Nanobody changes against a Pedobacter TonB-dependent receptor plug domain-containing protein

The starting design was a 113-residue nanobody set mainly against loops of a TonB-dependent receptor plug domain-containing protein from Pedobacter. All structures and outcomes here were computed, and none was tested by experiment.

Target, possibly one domain of the protein: MKKLLQSFFVMLLIATSVLAQDKTVTGTVTDQTDGSPLPGVSVTIVGTKLGTQTDVNGKYSLRAPSGSTKLIFSFIGYTNKTVTINGTTLNVTLDSDNKQLSEVVVVGYGTQLRKDVTGSSSTFKRV

Starting nanobody: EVQLVESGGGVVQPGGSLRLSCVASRITSSLLVMAWYRQTPGNQRDWLATIISNGSTYYADSVKGRFTVSRDNAKNTVYLQMNSLRPEDTALYYCRDKRRNYWGQGTLVTVSS

The predicted pose of the binder on its target:
Amino acid sequence: MKKLLQSFFVMLLIATSVLAQDKTVTGTVTDQTDGSPLPGVSVTIVGTKLGTQTDVNGKYSLRAPSGSTKLIFSFIGYTNKTVTINGTTLNVTLDSDNKQLSEVVVVGYGTQLRKDVTGSSSTFKRV
Amino acid sequence: EVQLVESGGGVVQPGGSLRLSCVASRITSSLLVMAWYRQTPGNQRDWLATIISNGSTYYADSVKGRFTVSRDNAKNTVYLQMNSLRPEDTALYYCRDKRRNYWGQGTLVTVSS
Repeated sequence: MKKLLQSFFVMLLIATSVLAQDKTVTGTVTDQTDGSPLPGVSVTIVGTKLGTQTDVNGKYSLRAPSGSTKLIFSFIGYTNKTVTINGTTLNVTLDSDNKQLSEVVVVGYGTQLRKDVTGSSSTFKRV
Repeated sequence: EVQLVESGGGVVQPGGSLRLSCVASRITSSLLVMAWYRQTPGNQRDWLATIISNGSTYYADSVKGRFTVSRDNAKNTVYLQMNSLRPEDTALYYCRDKRRNYWGQGTLVTVSS
């Protein structure tokens, strides 16, 4: 009878390890405005340092530990997006940060107005 | 740090054509996603066209059929061919490296009627 109890213990140990498995989350990150893929987007699991980047086709693959709930998508010049993990495929769109672009233009008026680079007159404007 | 320089802007009559160039320098890796925008005074930059490294292209409805984006990887250059130009196409035209979020300084296009 001890051999049956030891065999049951081993099977129980095997069963518990199977329940604690990671899952792989994949998807594509695209620009909301033009629909193009976004390469080099940072994809990170919330509350961890675990993450990846999108490839040249805007695709990512990330092994998420058991209990992971959300991904953060971050890209320079774009608004960050946090998305709940609700499956193995998660496609995301990002929006350009228009506030950042507007601030650069405003900060540069008088010295760095980009519309003046190739022949526009210098103008003093208040925003 | 990458540097983008647009050229090819100028004055053209309505119905005319221009070809803009965007030359990238100081790059350490491929141009993956490049786009063209334009801006008129007092407005945000409007997206026009995007080209990715595999040659796929995307266009805003306002320019589809008149503008063509293309690239020459050997020269690290992206082009915007603009045909059937209209007075409302008058703007400062920018290229952007979307992977790195760098902008050129712009080239002025004036379509005088």

Numbering runs sequentially along each chain, not by an antibody scheme. In CDR3, binder K98 formed salt bridges with target D31 and D34 and a hydrogen bond with target S36. Binder W47 and T50 also hydrogen-bonded to target D34, and W47 rested against target T33. Binder L32 and V33 covered target P39, binder I52 and Y58 met target P37, and Y58 also lay on target S36. Farther along, binder N101, W103 and Q105 touched target I76, L101 and V117, respectively. Each mutant was made from the best design so far, called the template, and compared with it.

1. Y58→E ranked worse. In CDR2, the tyrosine had lain against target S36 and P37, and with glutamate no reliable pose emerged. The change probably cost a broad aromatic surface while bringing negative charge near target D34.

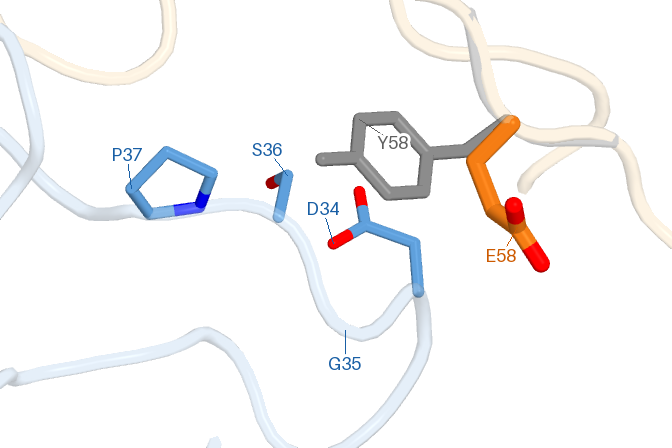
Y58→E on the earlier pose near target D34, G35, S36 and P37, with the old side chain gray, the new one orange and the target blue. Only one of the repeated predictions is pictured each time, with dashes for its possible hydrogen bonds; the discussion ignores those that don't recur across predictions.

2. S29→F/N54→S was predicted to strengthen binding and became the template. Binder position 29, in CDR1, had no lasting target contact with either residue, and CDR2 position 54 lost a faint touch on target N57. The pose shifted, bringing framework L108 against target Y109. The local contacts did not explain the gain, and neither change could be credited alone.

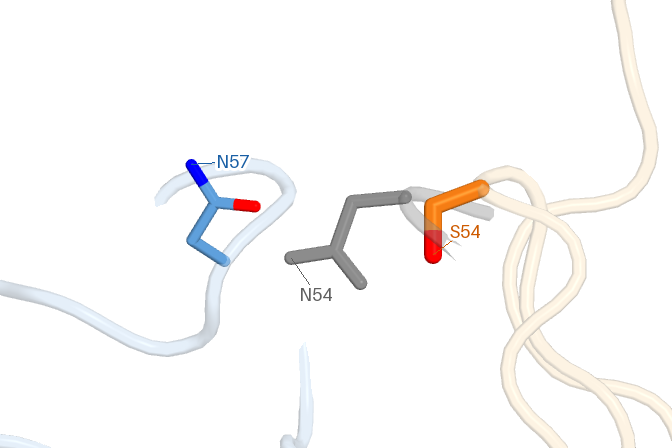
N54→S beside target N57.

3. L32→D/R96→P ranked far worse. The CDR1 leucine had covered target P39 and V56, and the CDR3 arginine had hydrogen-bonded to target S96. The mutant could not be placed with confidence. Aspartate suits a nonpolar patch poorly, and proline removes hydrogen-bond donors and constrains the backbone, so either could have been responsible.

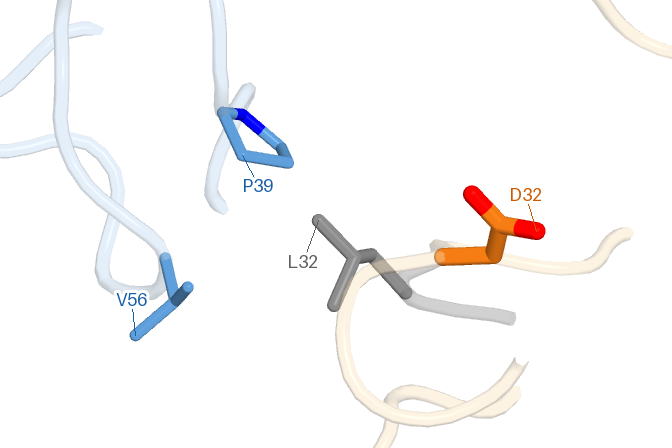
L32→D on the earlier pose, with target P39 and V56.

4. T50→R/K98→R was expected to be a much weaker binder. CDR2 T50 had hydrogen-bonded to target D34, while binder K98 engaged target D31, D34 and S36. No dependable pose remained. Although positive charge suits aspartates, two bulky arginines may have crowded this site.

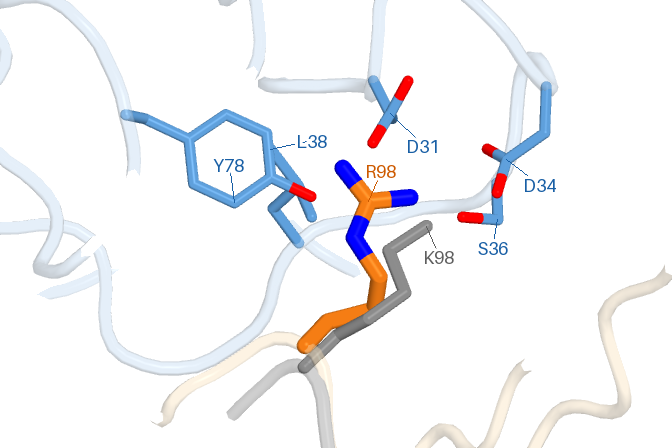
K98→R on the earlier pose, among target D31, D34, S36, L38 and Y78.

5. With I52→W/R99→M, predicted binding was far weaker. The CDR2 isoleucine had rested on target P37, and the CDR3 arginine had stretched along target P39, G40 and F75. The mutant's placement was uncertain. Tryptophan may have been too large, or methionine a poor substitute for arginine's reach and charge.

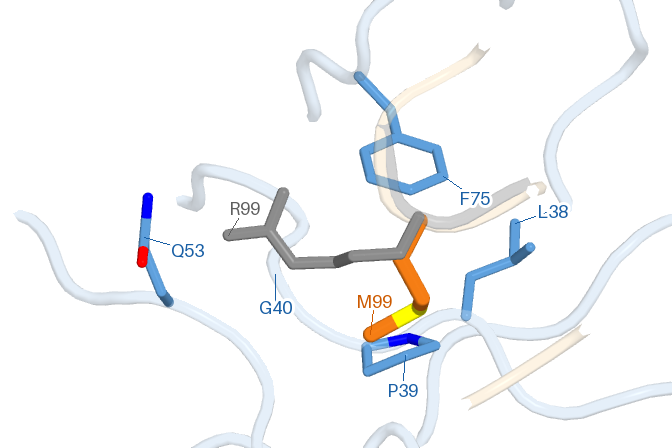
R99→M on the earlier pose, near target L38, P39, G40, Q53 and F75.

6. I52→H ranked better and was carried forward. Histidine kept the contact with target P37 and added a hydrogen bond to the backbone of target V56. As the pose adjusted, binder T50 settled against target D34 and binder L92 against target V105. A compact ring that can both lie on proline and offer a polar nitrogen plausibly explains the gain.

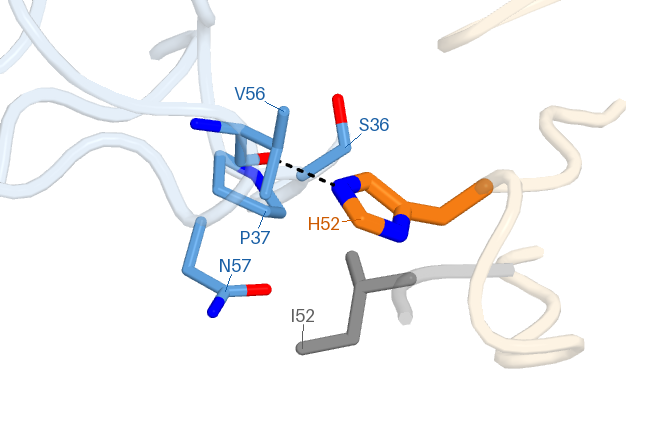
I52→H with target S36, P37, V56 and N57.

7. F29→S/H52→L was predicted to diminish binding sharply. Binder position 29 stayed clear of the target, while leucine retained target P37 but could not hydrogen-bond to target V56. In the shifted pose, binder W103 gained target L101, but binder L92 and R99 lost target V105 and G40, respectively. The missing hydrogen bond probably mattered, though the CDR1 reversion may also have contributed.

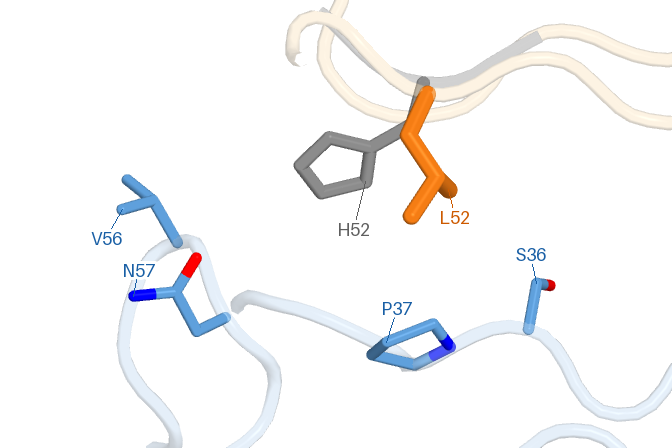
H52→L with target S36, P37, V56 and N57.

8. T28→I ranked about level with the template, which was kept. Neither side chain at this CDR1 position held a target contact. The pose moved, trading binder L92's contact with target V105 for one between binder P41 and target V106.

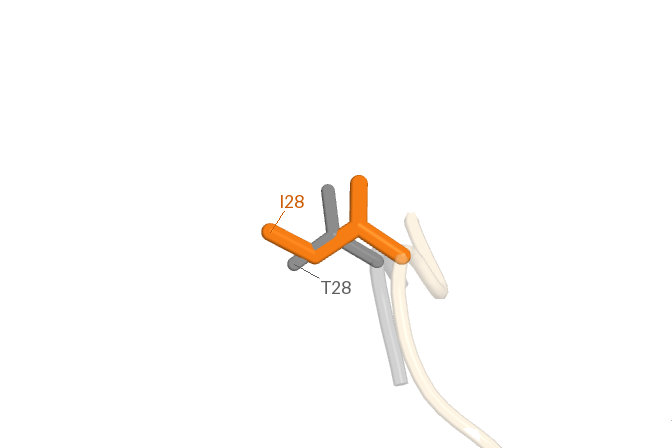
T28→I with the old binder laid onto the new pose and no target residue close enough to draw.

9. K98→E ranked far worse. The lysine had tied together target D31, D34 and S36, and the glutamate mutant found no convincing pose. Reversing the charge most likely turned attraction to the aspartates into repulsion.

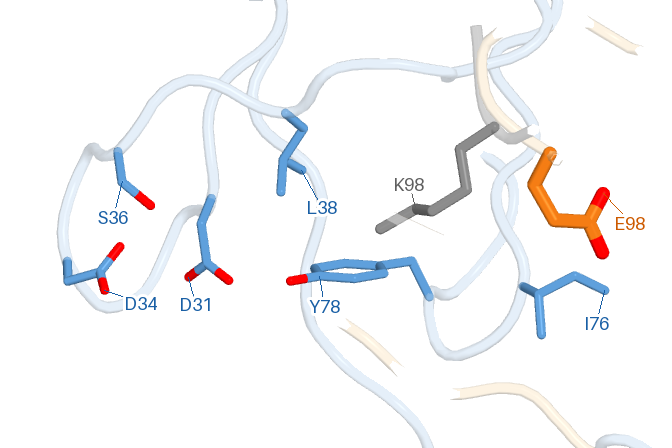
K98→E among target D31, D34, S36, L38, I76 and Y78.

10. Y58→H was predicted to weaken binding greatly. Tyrosine had by now lain along target G35 and S36, whereas histidine met target D34 and S36 and hydrogen-bonded to the D34 backbone. The pose shifted, and binder W103 gained target L101 while binder L92 and N101 lost target V105 and G77, respectively. The new bond apparently could not make up for the larger ring, consistent with the glutamate result.

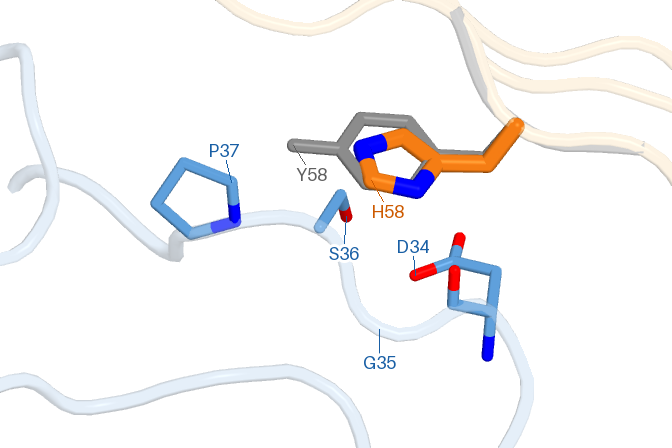
Y58→H with the old binder laid onto the new pose, beside target D34, G35, S36 and P37.

11. S53→V was expected to be a stronger binder and became the template. The CDR2 serine had made no persistent contact, while valine grazed target V56, and the adjusted pose put binder W103 against target L101. A little nonpolar surface beside the target's valine may have helped, though so light a contact is only a partial explanation.

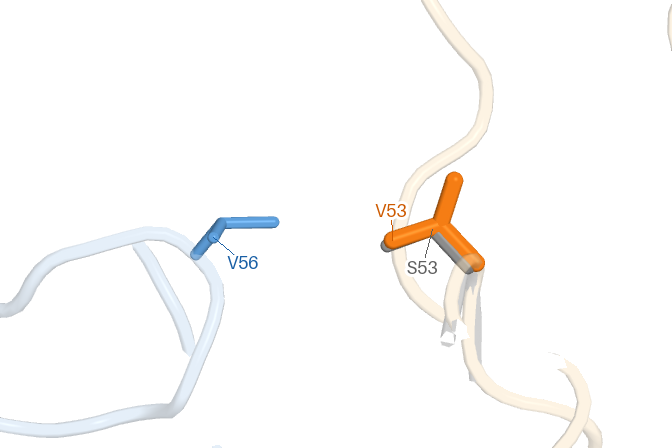
S53→V with the old binder laid onto the new pose, beside target V56.

12. T50→R/R96→L ranked far worse. Binder T50 had nestled against target D34 and hydrogen-bonded to it, and binder R96 had hydrogen-bonded to target S96. No trustworthy pose was found. Leucine's side chain cannot make that bond, and arginine at 50 may again have been too bulky, but neither was tested alone.

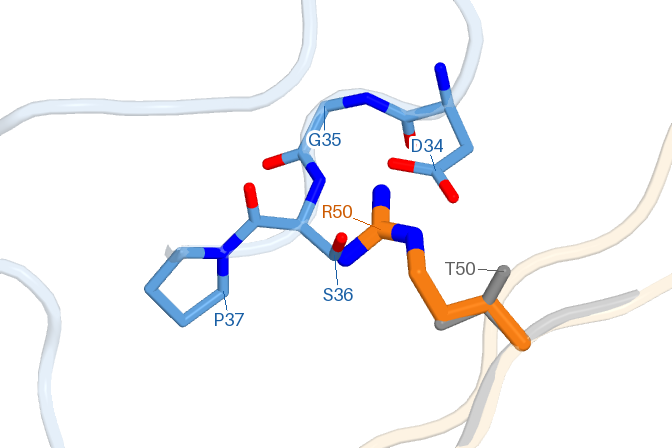
T50→R on the earlier pose, near target D34, G35, S36 and P37.

13. S30→R left predicted binding much weaker. Neither residue at this CDR1 position engaged the target, yet the pose moved, separating binder L32 from target P39 and binder R99 from target G40. The effect seemed indirect, perhaps through the shape of CDR1.

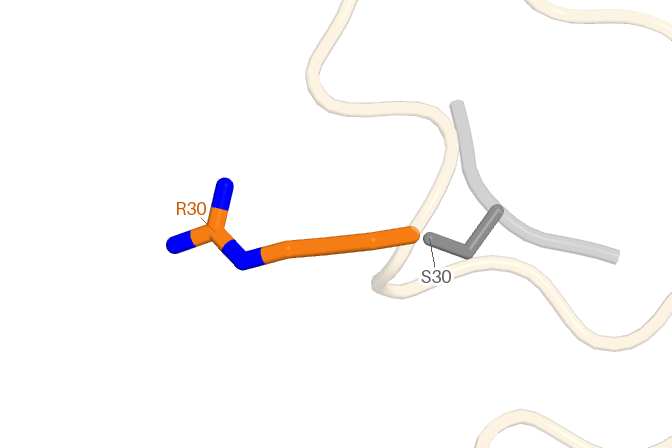
S30→R, with no target residue close enough to draw.

14. Y58→N/Y102→L ranked far worse. Binder Y58 had covered target G35 and S36, whereas CDR3 Y102 had no regular target partner. The mutant's pose was unreliable. Losing the ring at 58 fitted the earlier results there, although an effect of the leucine could not be excluded.

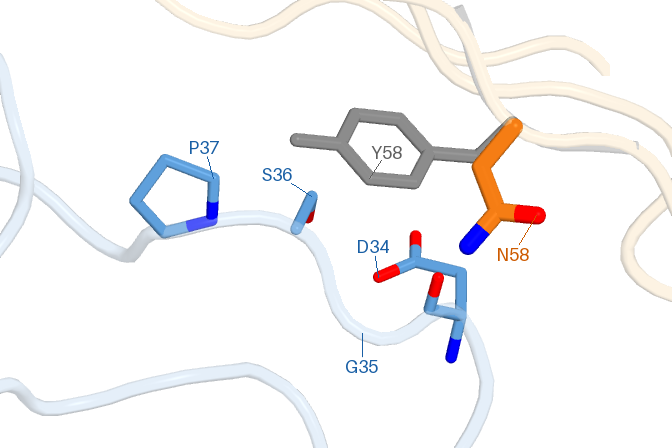
Y58→N on the earlier pose, near target D34, G35, S36 and P37.

15. S56→R left predicted binding essentially unchanged and was not kept. This CDR2 position stayed off the target with either residue. The pose shifted and framework R45 and W103 both lost target L101, suggesting that those contacts were dispensable.

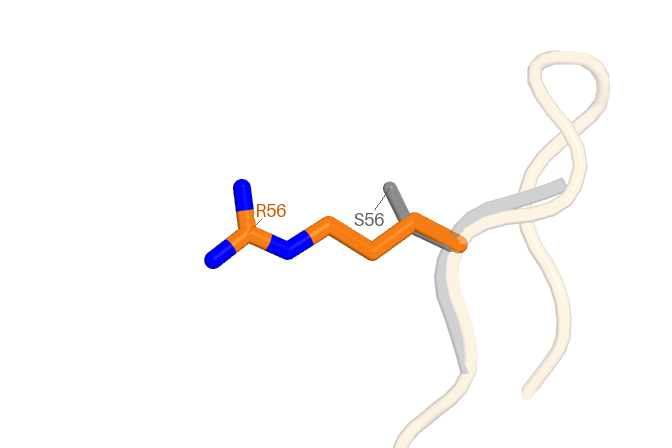
S56→R with the old binder laid onto the new pose and no target residue close enough to draw.

16. R100→Y was predicted to weaken binding. Both residues at this CDR3 position only brushed target I76. In the altered pose, binder H52 gained a hydrogen bond to the backbone of target P37, but binder L32 and R99 lost target P39 and G40, respectively. The same losses had accompanied S30→R, suggesting that this patch mattered.

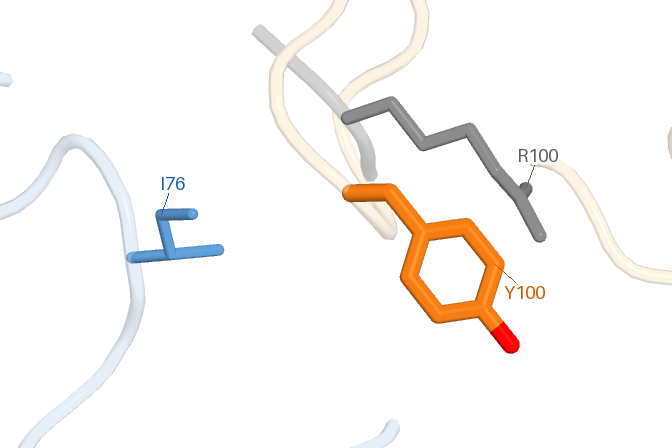
R100→Y beside target I76.

17. Y102→F ranked about the same, and the template stayed. Neither ring made a sustained target contact, and although the pose shifted, the hydroxyl appeared unnecessary.

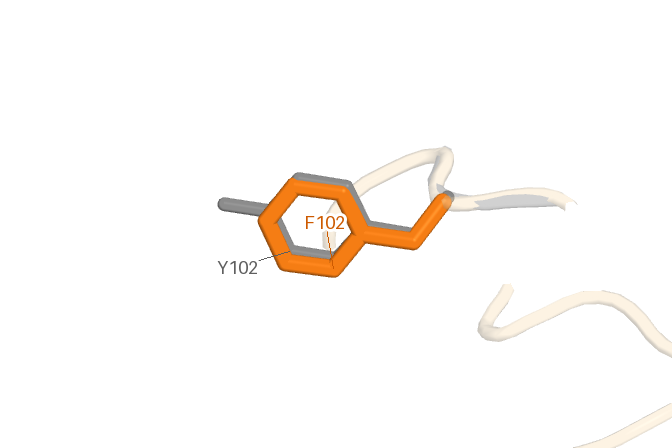
Y102→F with the old binder laid onto the new pose and no target residue close enough to draw.

The best design was mutant 11, carrying S29→F/I52→H/S53→V/N54→S. It ranked far better than the start, and its interface was predicted with confidence.

Final nanobody: EVQLVESGGGVVQPGGSLRLSCVASRITFSLLVMAWYRQTPGNQRDWLATIHVSGSTYYADSVKGRFTVSRDNAKNTVYLQMNSLRPEDTALYYCRDKRRNYWGQGTLVTVSS

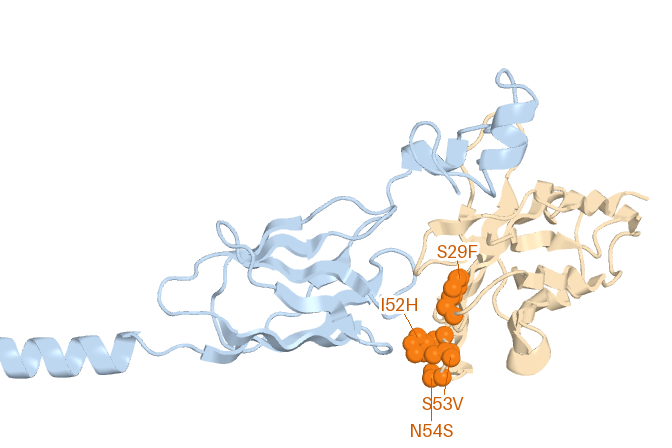
The final complex, with the target pale blue, the binder pale orange and the side chains that differ from the start as orange spheres.

The predictions favored a binder that gripped the target loop from D31 to G40. Target D31 and D34 were best met by lysine at binder 98, supported by W47 and a small hydrogen-bonding threonine at 50. Tyrosine at binder 58 covered target G35 and S36 and outperformed every smaller replacement tried. Target P37 and V56 favored histidine at binder 52, which combined ring contact with a backbone hydrogen bond, and a small nonpolar valine beside it at 53. Nonpolar binder L32 and V33, with the long side chain of R99, covered target P39 and G40, while binder R96 hydrogen-bonded to target S96. Binder 32, 50, 96 and 99 were changed only in pairs, so their individual requirements remained less certain.

The predictions argued against acidic residues at binder 58 or 98, arginine at 30, tyrosine at 100 and, more tentatively, added bulk at 50. Binder 28, 56 and 102 tolerated isoleucine, arginine and phenylalanine, respectively, but lying outside the interface did not by itself make a position safe to change.